A binder to this site on the SCP2 domain-containing protein from Halobacillus faces a mixed chemical problem. Strands present backbone groups and hydrophobic side chains among charged ones, while nearby loops combine acids with aromatic rings. The binder, here a nanobody, must cover nonpolar surface without leaving buried polar groups unpaired. All structures and binding effects described here are computed, not measured.

Target sequence: METILEWMNSVNDRQDLLPLWKERPIVIFIQEEEKMVPLTVNSNEIKIDHDYEFHRQVHIEGNPQNIKKMLEGKVKLTDLHPHVVHVKGKLRDLLYVESLFFLAK

Starting nanobody: EVQLLESGGGEVQPGGSLRLSCAASGFPISRNKMSWYRQAPGKQREWVSVIGRRGSTDYAESVKGRFTISRDNAKNTLYLQMSSLRAEDTAVYYCAKLEDEPIYIQIYWGQGTLVTVKP

Folding the sequences together gives this model.
Amino acid sequence: METILEWMNSVNDRQDLLPLWKERPIVIFIQEEEKMVPLTVNSNEIKIDHDYEFHRQVHIEGNPQNIKKMLEGKVKLTDLHPHVVHVKGKLRDLLYVESLFFLAK
Amino acid sequence: EVQLLESGGGEVQPGGSLRLSCAASGFPISRNKMSWYRQAPGKQREWVSVIGRRGSTDYAESVKGRFTISRDNAKNTLYLQMSSLRAEDTAVYYCAKLEDEPIYIQIYWGQGTLVTVKP
Repeated sequence: METILEWMNSVNDRQDLLPLWKERPIVIFIQEEEKMVPLTVNSNEIKIDHDYEFHRQVHIEGNPQNIKKMLEGKVKLTDLHPHVVHVKGKLRDLLYVESLFFLAK
Repeated sequence: EVQLLESGGGEVQPGGSLRLSCAASGFPISRNKMSWYRQAPGKQREWVSVIGRRGSTDYAESVKGRFTISRDNAKNTLYLQMSSLRAEDTAVYYCAKLEDEPIYIQIYWGQGTLVTVKP
């Protein structure tokens, strides 16, 4: 949980990485076992959002250790073995979210 | 105590239909996000559908148009109507309560009900 919050702060410090104002927000679900963090990325910020939209969703599930590696930009989502982190979403959205893990430092 | 009890699973032929039920106790489903997940043999559990507190619904692309999530607040029961069933829908189906915490959603799982699609 703390790693997710630190990453969110890094994304919010990089306004140049956020979507354009006319794009629909992207919702990212990061799930560790029975806990799931719902994050919305829009043109202004990334935030924890319990009233998220049902469109443009990226789902990421893994154990805490692998989620931490992902958030720190140490591995690509497209290079992760299915037994390490499970990802679901449109390729365009997955690549964008991956760019956040890599660039927001 | 949160309890979720799924029922309605069974064997069905391809193209058939089933309705799953989830009897909830210890909380009102009308005030909570409720969801269905499934886990096929040898695979990770995956999201299927959700119904929000205000009744809005959403579905995984693989089931959209074939499955319908609904609830009966008077019976405190969540439903999943499955139609046009396919072999790939074979899985254990789980009812889930999604409880909002300040920084995450706590997921409470039922025990699951098995759906098998066989010719």

Numbering runs sequentially along each chain and follows no antibody scheme. Every swap is made in the binder, and each candidate is compared with the parent sequence, the best design up to that point.

## Asp58 to Gly and Ile103 to Leu

Asp58, in the CDR2 loop, rests against target Phe54, and Ile103, in CDR3, against target Met1 and Ile48. With Gly and Leu in their places, the predicted grip tightens. Leu103 keeps the same partners, Gly58 only grazes Phe54, and binder Tyr104 leaves Met1. These contacts do not explain the gain, and neither swap can take sole credit. Both carry forward.

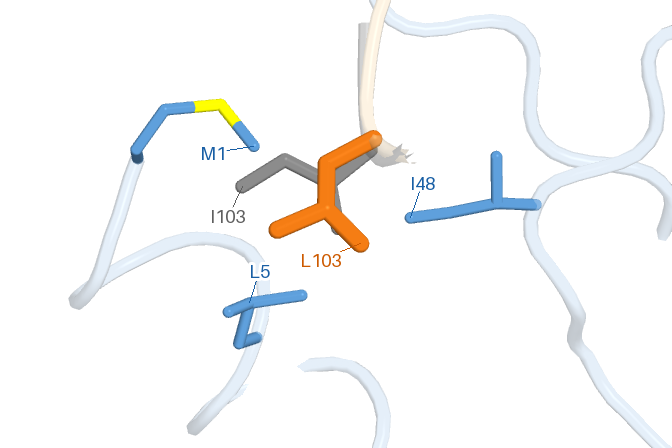
Ile103 to Leu, with the old side chain gray, the new one orange, and target Met1, Leu5 and Ile48 blue. The close-ups each come from a single predicted structure, whose polar contacts are dashed; the description keeps to bonds found in a majority of the models.

## Ile107 to Tyr

Ile107 lies against target Gln31 and Glu34 and pairs its backbone with that of Glu34. What Tyr does to predicted binding is reduce it sharply. No reliable bound structure emerges, so we can only infer that the ring may be too bulky here. Ile107 stays.

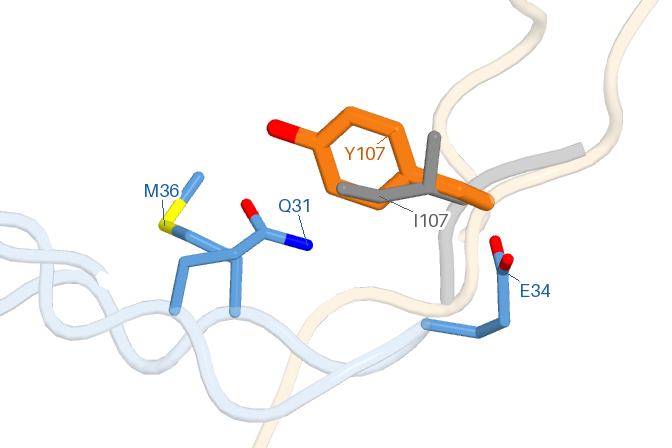
Ile107 to Tyr, with target Gln31, Glu34 and Met36.

## Ser56 to Trp

Ser56 in CDR2 touches target Phe54. With Trp in place, the binder is expected to bind about as well. Trp56 finds no lasting partner. Elsewhere, binder Trp47 reaches Phe54 and binder Tyr59 bonds to target Gln57, while binder Leu103 loses target Met1. The parent sequence stands.

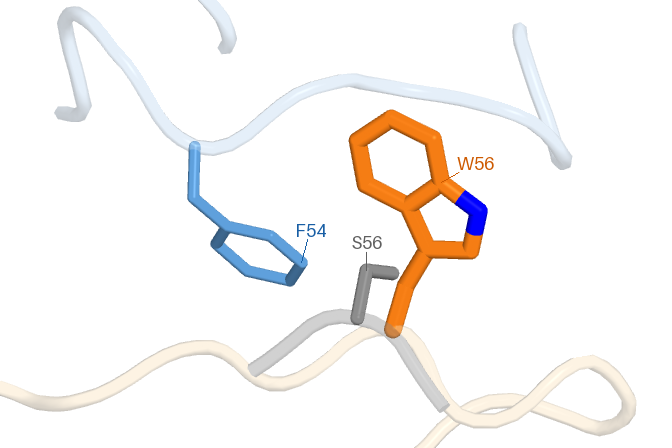
Ser56 to Trp, with target Phe54.

## Ser56 to Val

The same serine beside target Phe54 now becomes Val. The modelled grip neither tightens nor loosens. Val56 makes no steady contact, binder Trp47 again meets Phe54, and binder Arg53 loses its salt bridge. Ser56 is retained, though its contact seems dispensable.

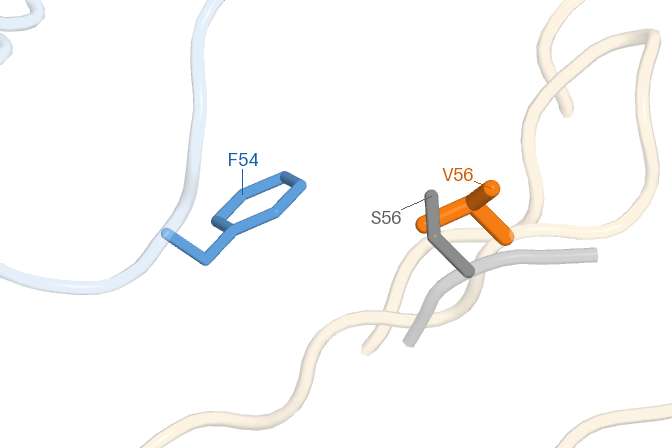
Ser56 to Val, with target Phe54.

## Arg53 to Ile

Arg53 in CDR2 forms a salt bridge with target Asp51. Swapping it for Ile does essentially nothing to predicted binding. Ile53 has no stable partner, and binder Ser56 leaves target Phe54. The bridge may barely repay the cost of stripping water from its charges. The swap is not kept.

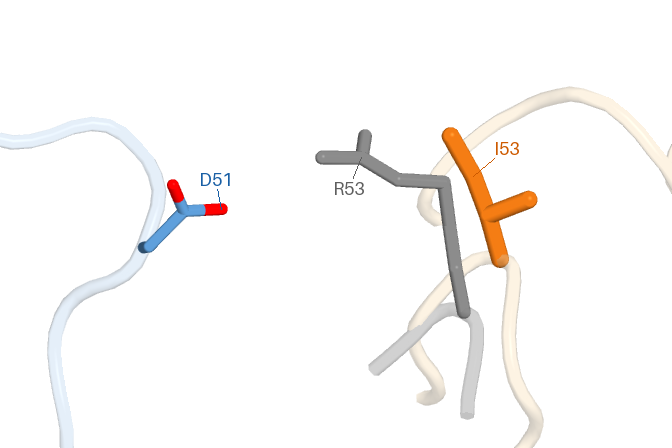
Arg53 to Ile, with target Asp51.

## Gly52 to Met

Gly52 in CDR2 only brushes target Phe54. With Met here, the binder is predicted to bind far better. Met52 lies against target Asp51 and Tyr52, probably filling space that glycine leaves empty. Binder Ser56 gives up Phe54 as binder Trp47 gains it, and binder Gln44 and Tyr59 gain hydrogen bonds to target Glu61 and Gln57, respectively. This candidate becomes the parent sequence.

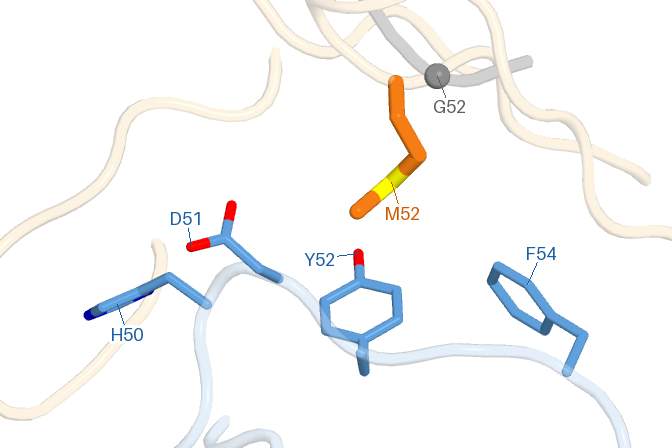
Gly52 to Met, with target His50, Asp51, Tyr52 and Phe54.

## Glu101 to Arg

Glu101 in CDR3 hydrogen-bonds through its backbone to target His50. When Arg reverses the charge, the computed grip is about unchanged. The bond survives, as a backbone interaction can, which likely explains the tolerance. Binder Gln44 loses hydrogen bonds to target Glu61 and His86. Glu101 remains.

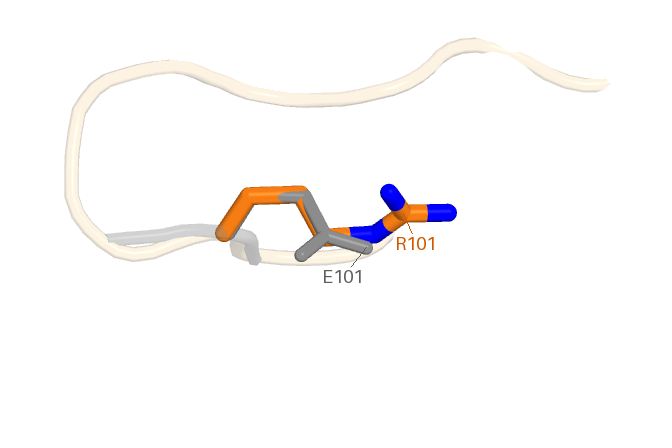
Glu101 to Arg, with no target residue near enough to draw.

## Arg53 to Tyr and Gln106 to Asp

Arg53 pairs with target Asp51, while Gln106 hydrogen-bonds to the backbone of target Glu34. The predicted effect of Tyr and Asp together is to reduce binding. Both interactions disappear, as do binder Gln44's hydrogen bonds. Asp106 gains a salt bridge to target Lys35 and binder Ile105 reaches target His50, but these apparently fail to compensate. The loss cannot be assigned to one swap, and both are dropped.

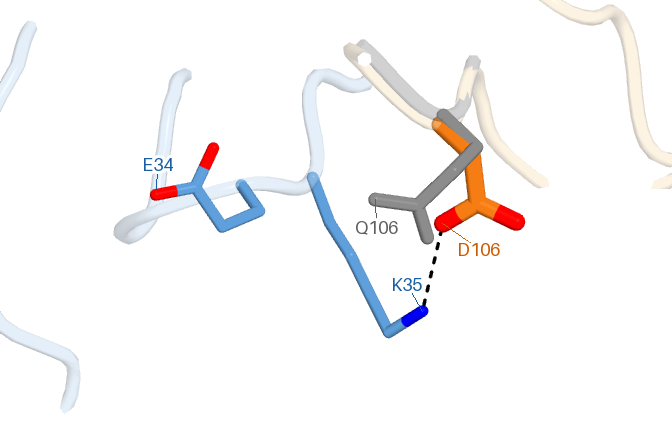
Gln106 to Asp, with target Glu34 and Lys35.

## Arg53 to Tyr and Leu98 to Ile

Tyr again replaces the arginine paired with target Asp51, and Ile replaces Leu98, a CDR3 residue that skims target Tyr52. This candidate is expected to bind far worse. It yields no trustworthy complex from which to read a cause. Both Tyr53 candidates lose ground, but neither isolates that swap. The parent sequence is unchanged.

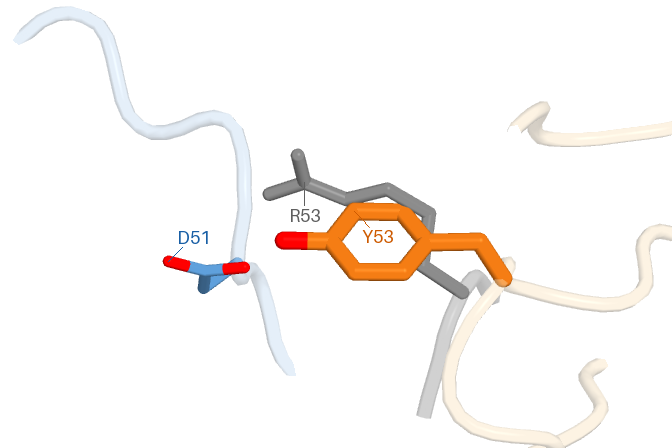
Arg53 to Tyr, with target Asp51.

## Leu103 to Phe

In the parent sequence, Leu103 contacts target Ile48. With Phe, the predicted grip holds about level. The ring keeps Ile48 and adds target Leu5, suggesting that this hydrophobic patch accepts extra bulk without rewarding it. Leu103 stays.

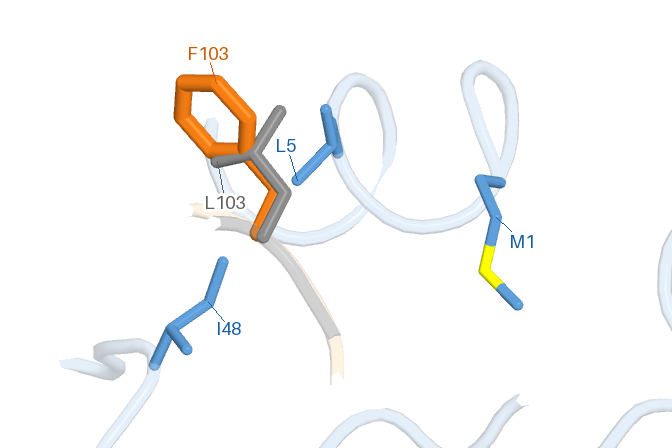
Leu103 to Phe, with target Met1, Leu5 and Ile48.

## Arg54 to Tyr and Thr57 to Arg

In CDR2, Arg54 has no consistent target partner, and Thr57 scarcely reaches target Phe54. What Tyr and Arg do to modelled binding is essentially nothing. The new residues are equally peripheral, which probably accounts for the result, although binder Gln44 loses its bond to target Glu61. Neither swap is kept.

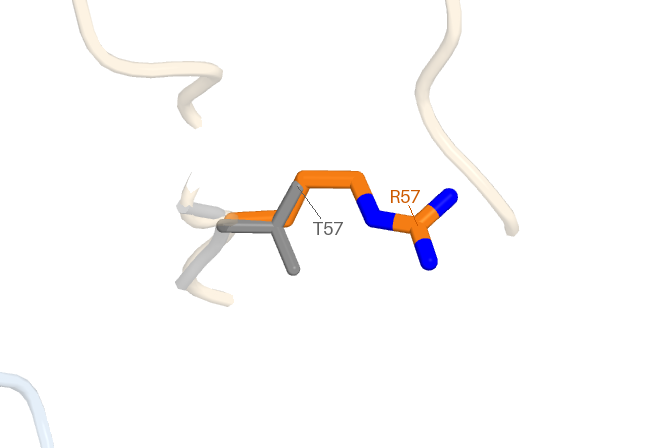
Thr57 to Arg, with no target residue close enough to show.

## Val50 to Tyr

Val50 in CDR2 sits against target Phe54. With Tyr in place, the binder is predicted to bind much worse. Tyr50 keeps Phe54 and adds target Phe29 and His59, while binder Gln44 loses target Glu61. Touching more residues need not mean fitting better, and the large ring may crowd the interface. The candidate is set aside.

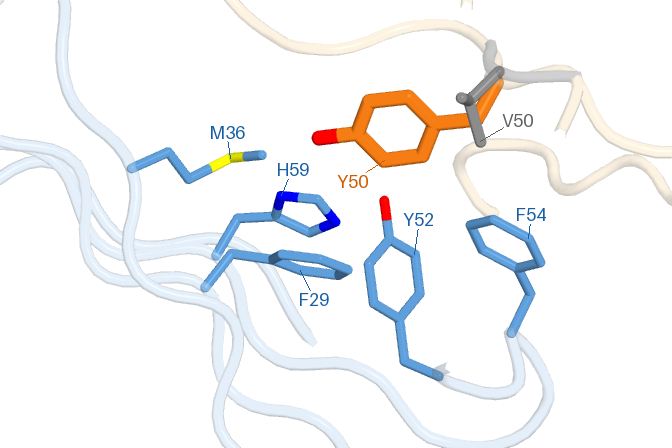
Val50 to Tyr, with target Phe29, Met36, Tyr52, Phe54 and His59.

## Tyr104 to Ala

Tyr104 in CDR3 leans on target Met1 and Lys35. Trimming it to Ala neither tightens nor loosens the computed grip. Ala104 makes only glancing contacts, and binder Gln44 again loses target Glu61. However, binder Glu101 now forms a salt bridge with Lys35 and binder Gln106 hydrogen-bonds to it, perhaps making up for the ring. Tyr104 is retained.

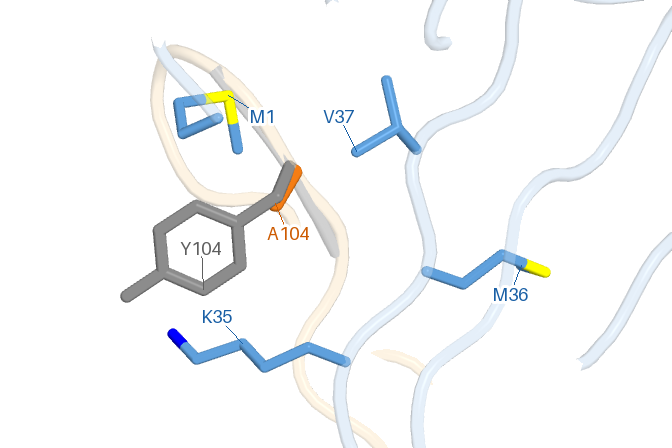
Tyr104 to Ala, with target Met1, Lys35, Met36 and Val37.

## Tyr59 to Pro

Tyr59 in CDR2 uses its backbone to hydrogen-bond with target Gln57. What Pro does to predicted binding is weaken it. That bond persists, though the one from binder Gln44 to target Glu61 goes. Since neutral candidates also lose the latter, the likelier cause is proline's constraint on the backbone or the missing aromatic ring. Tyr59 stays.

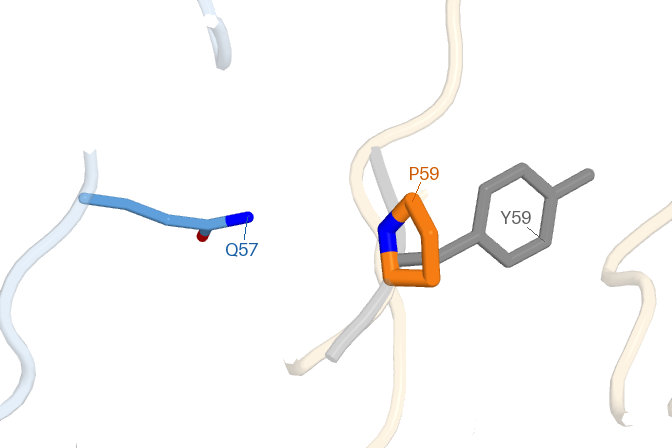
Tyr59 to Pro, with target Gln57.

## Met52 to Gly and Ile107 to Lys

Met52 covers target Asp51 and Tyr52, and Ile107 adjoins target Gln31 and Glu34. With Gly and Lys substituted, expected binding is far weaker, and the binder cannot be placed with confidence. Removing methionine presumably undoes its earlier benefit, so the share due to lysine is unknown. Both swaps are discarded.

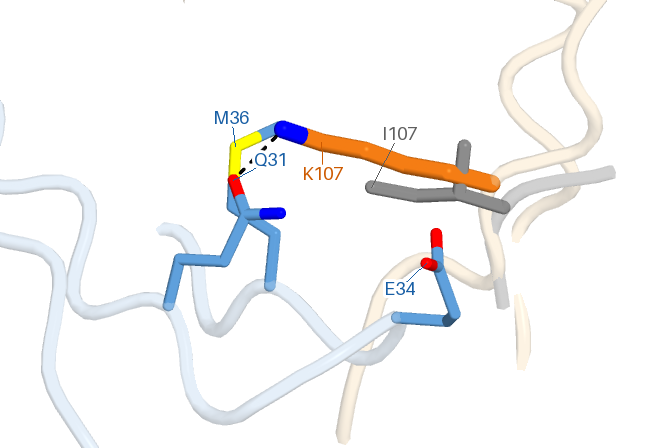
Ile107 to Lys, with target Gln31, Glu34 and Met36.

## Val50 to Gln

Val50, against target Phe54, now becomes Gln. The predicted grip tightens. Gln50 preserves the Phe54 contact, and it both touches and hydrogen-bonds to target Tyr52. Binder Lys33 and Ile105 also close on that ring, although binder Gln44 loses target Glu61. A slender, flexible amide can probably reach a partner that valine cannot, without tyrosine's bulk. The swap is kept.

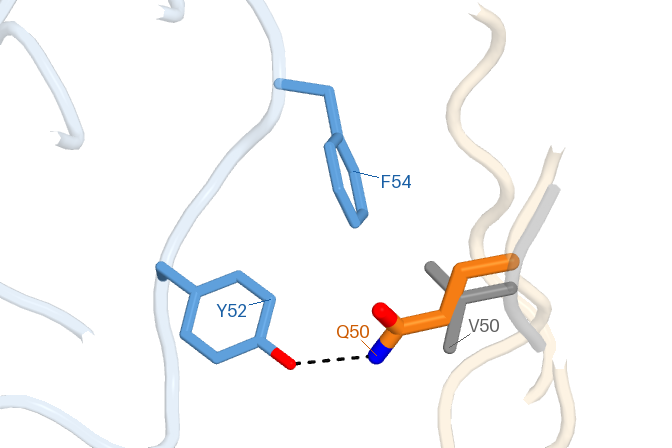
Val50 to Gln, with target Tyr52 and Phe54.

## What the predictions favor

The best design combines Val50 to Gln, Gly52 to Met, Asp58 to Gly and Ile103 to Leu. It is predicted to bind far better than the starting nanobody, with a confidently modelled interface.

Final sequence: EVQLLESGGGEVQPGGSLRLSCAASGFPISRNKMSWYRQAPGKQREWVSQIMRRGSTGYAESVKGRFTISRDNAKNTLYLQMSSLRAEDTAVYYCAKLEDEPLYIQIYWGQGTLVTVKP

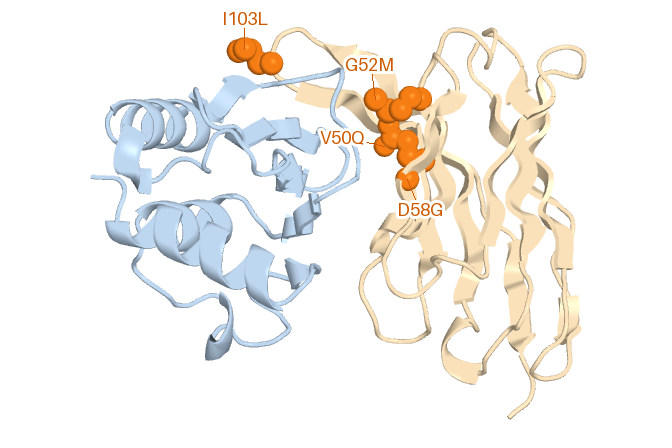
The final complex, with the target pale blue, the binder pale orange, and side chains that differ from the start as orange spheres.

The predictions chiefly favor a close fit around the target loop from His50 to Phe54. Flexible side chains suit it: hydrophobic Met at binder position 52 and hydrogen-bonding Gln at 50, surrounded by binder Lys33, Trp47 and Asp100. Gly58 and Leu103 are supported only as a pair.

Along the target's strand, binder Ile105 and Ile107 supply aliphatic packing and backbone bonds to target Met36 and the nearby Glu34. Binder position 103 offers target Ile48 a hydrophobic partner, with Leu and Phe about equivalent. Binder positions 56, 101 and 104 tolerate the swaps tried.

The models disfavor Tyr at binder positions 50 and 107 and Pro at 59. Binder Tyr53, Ile98, Asp106 and Lys107 are suspect, though each appears only alongside another swap. On this target, shape appears to matter more than an added salt bridge or a larger ring.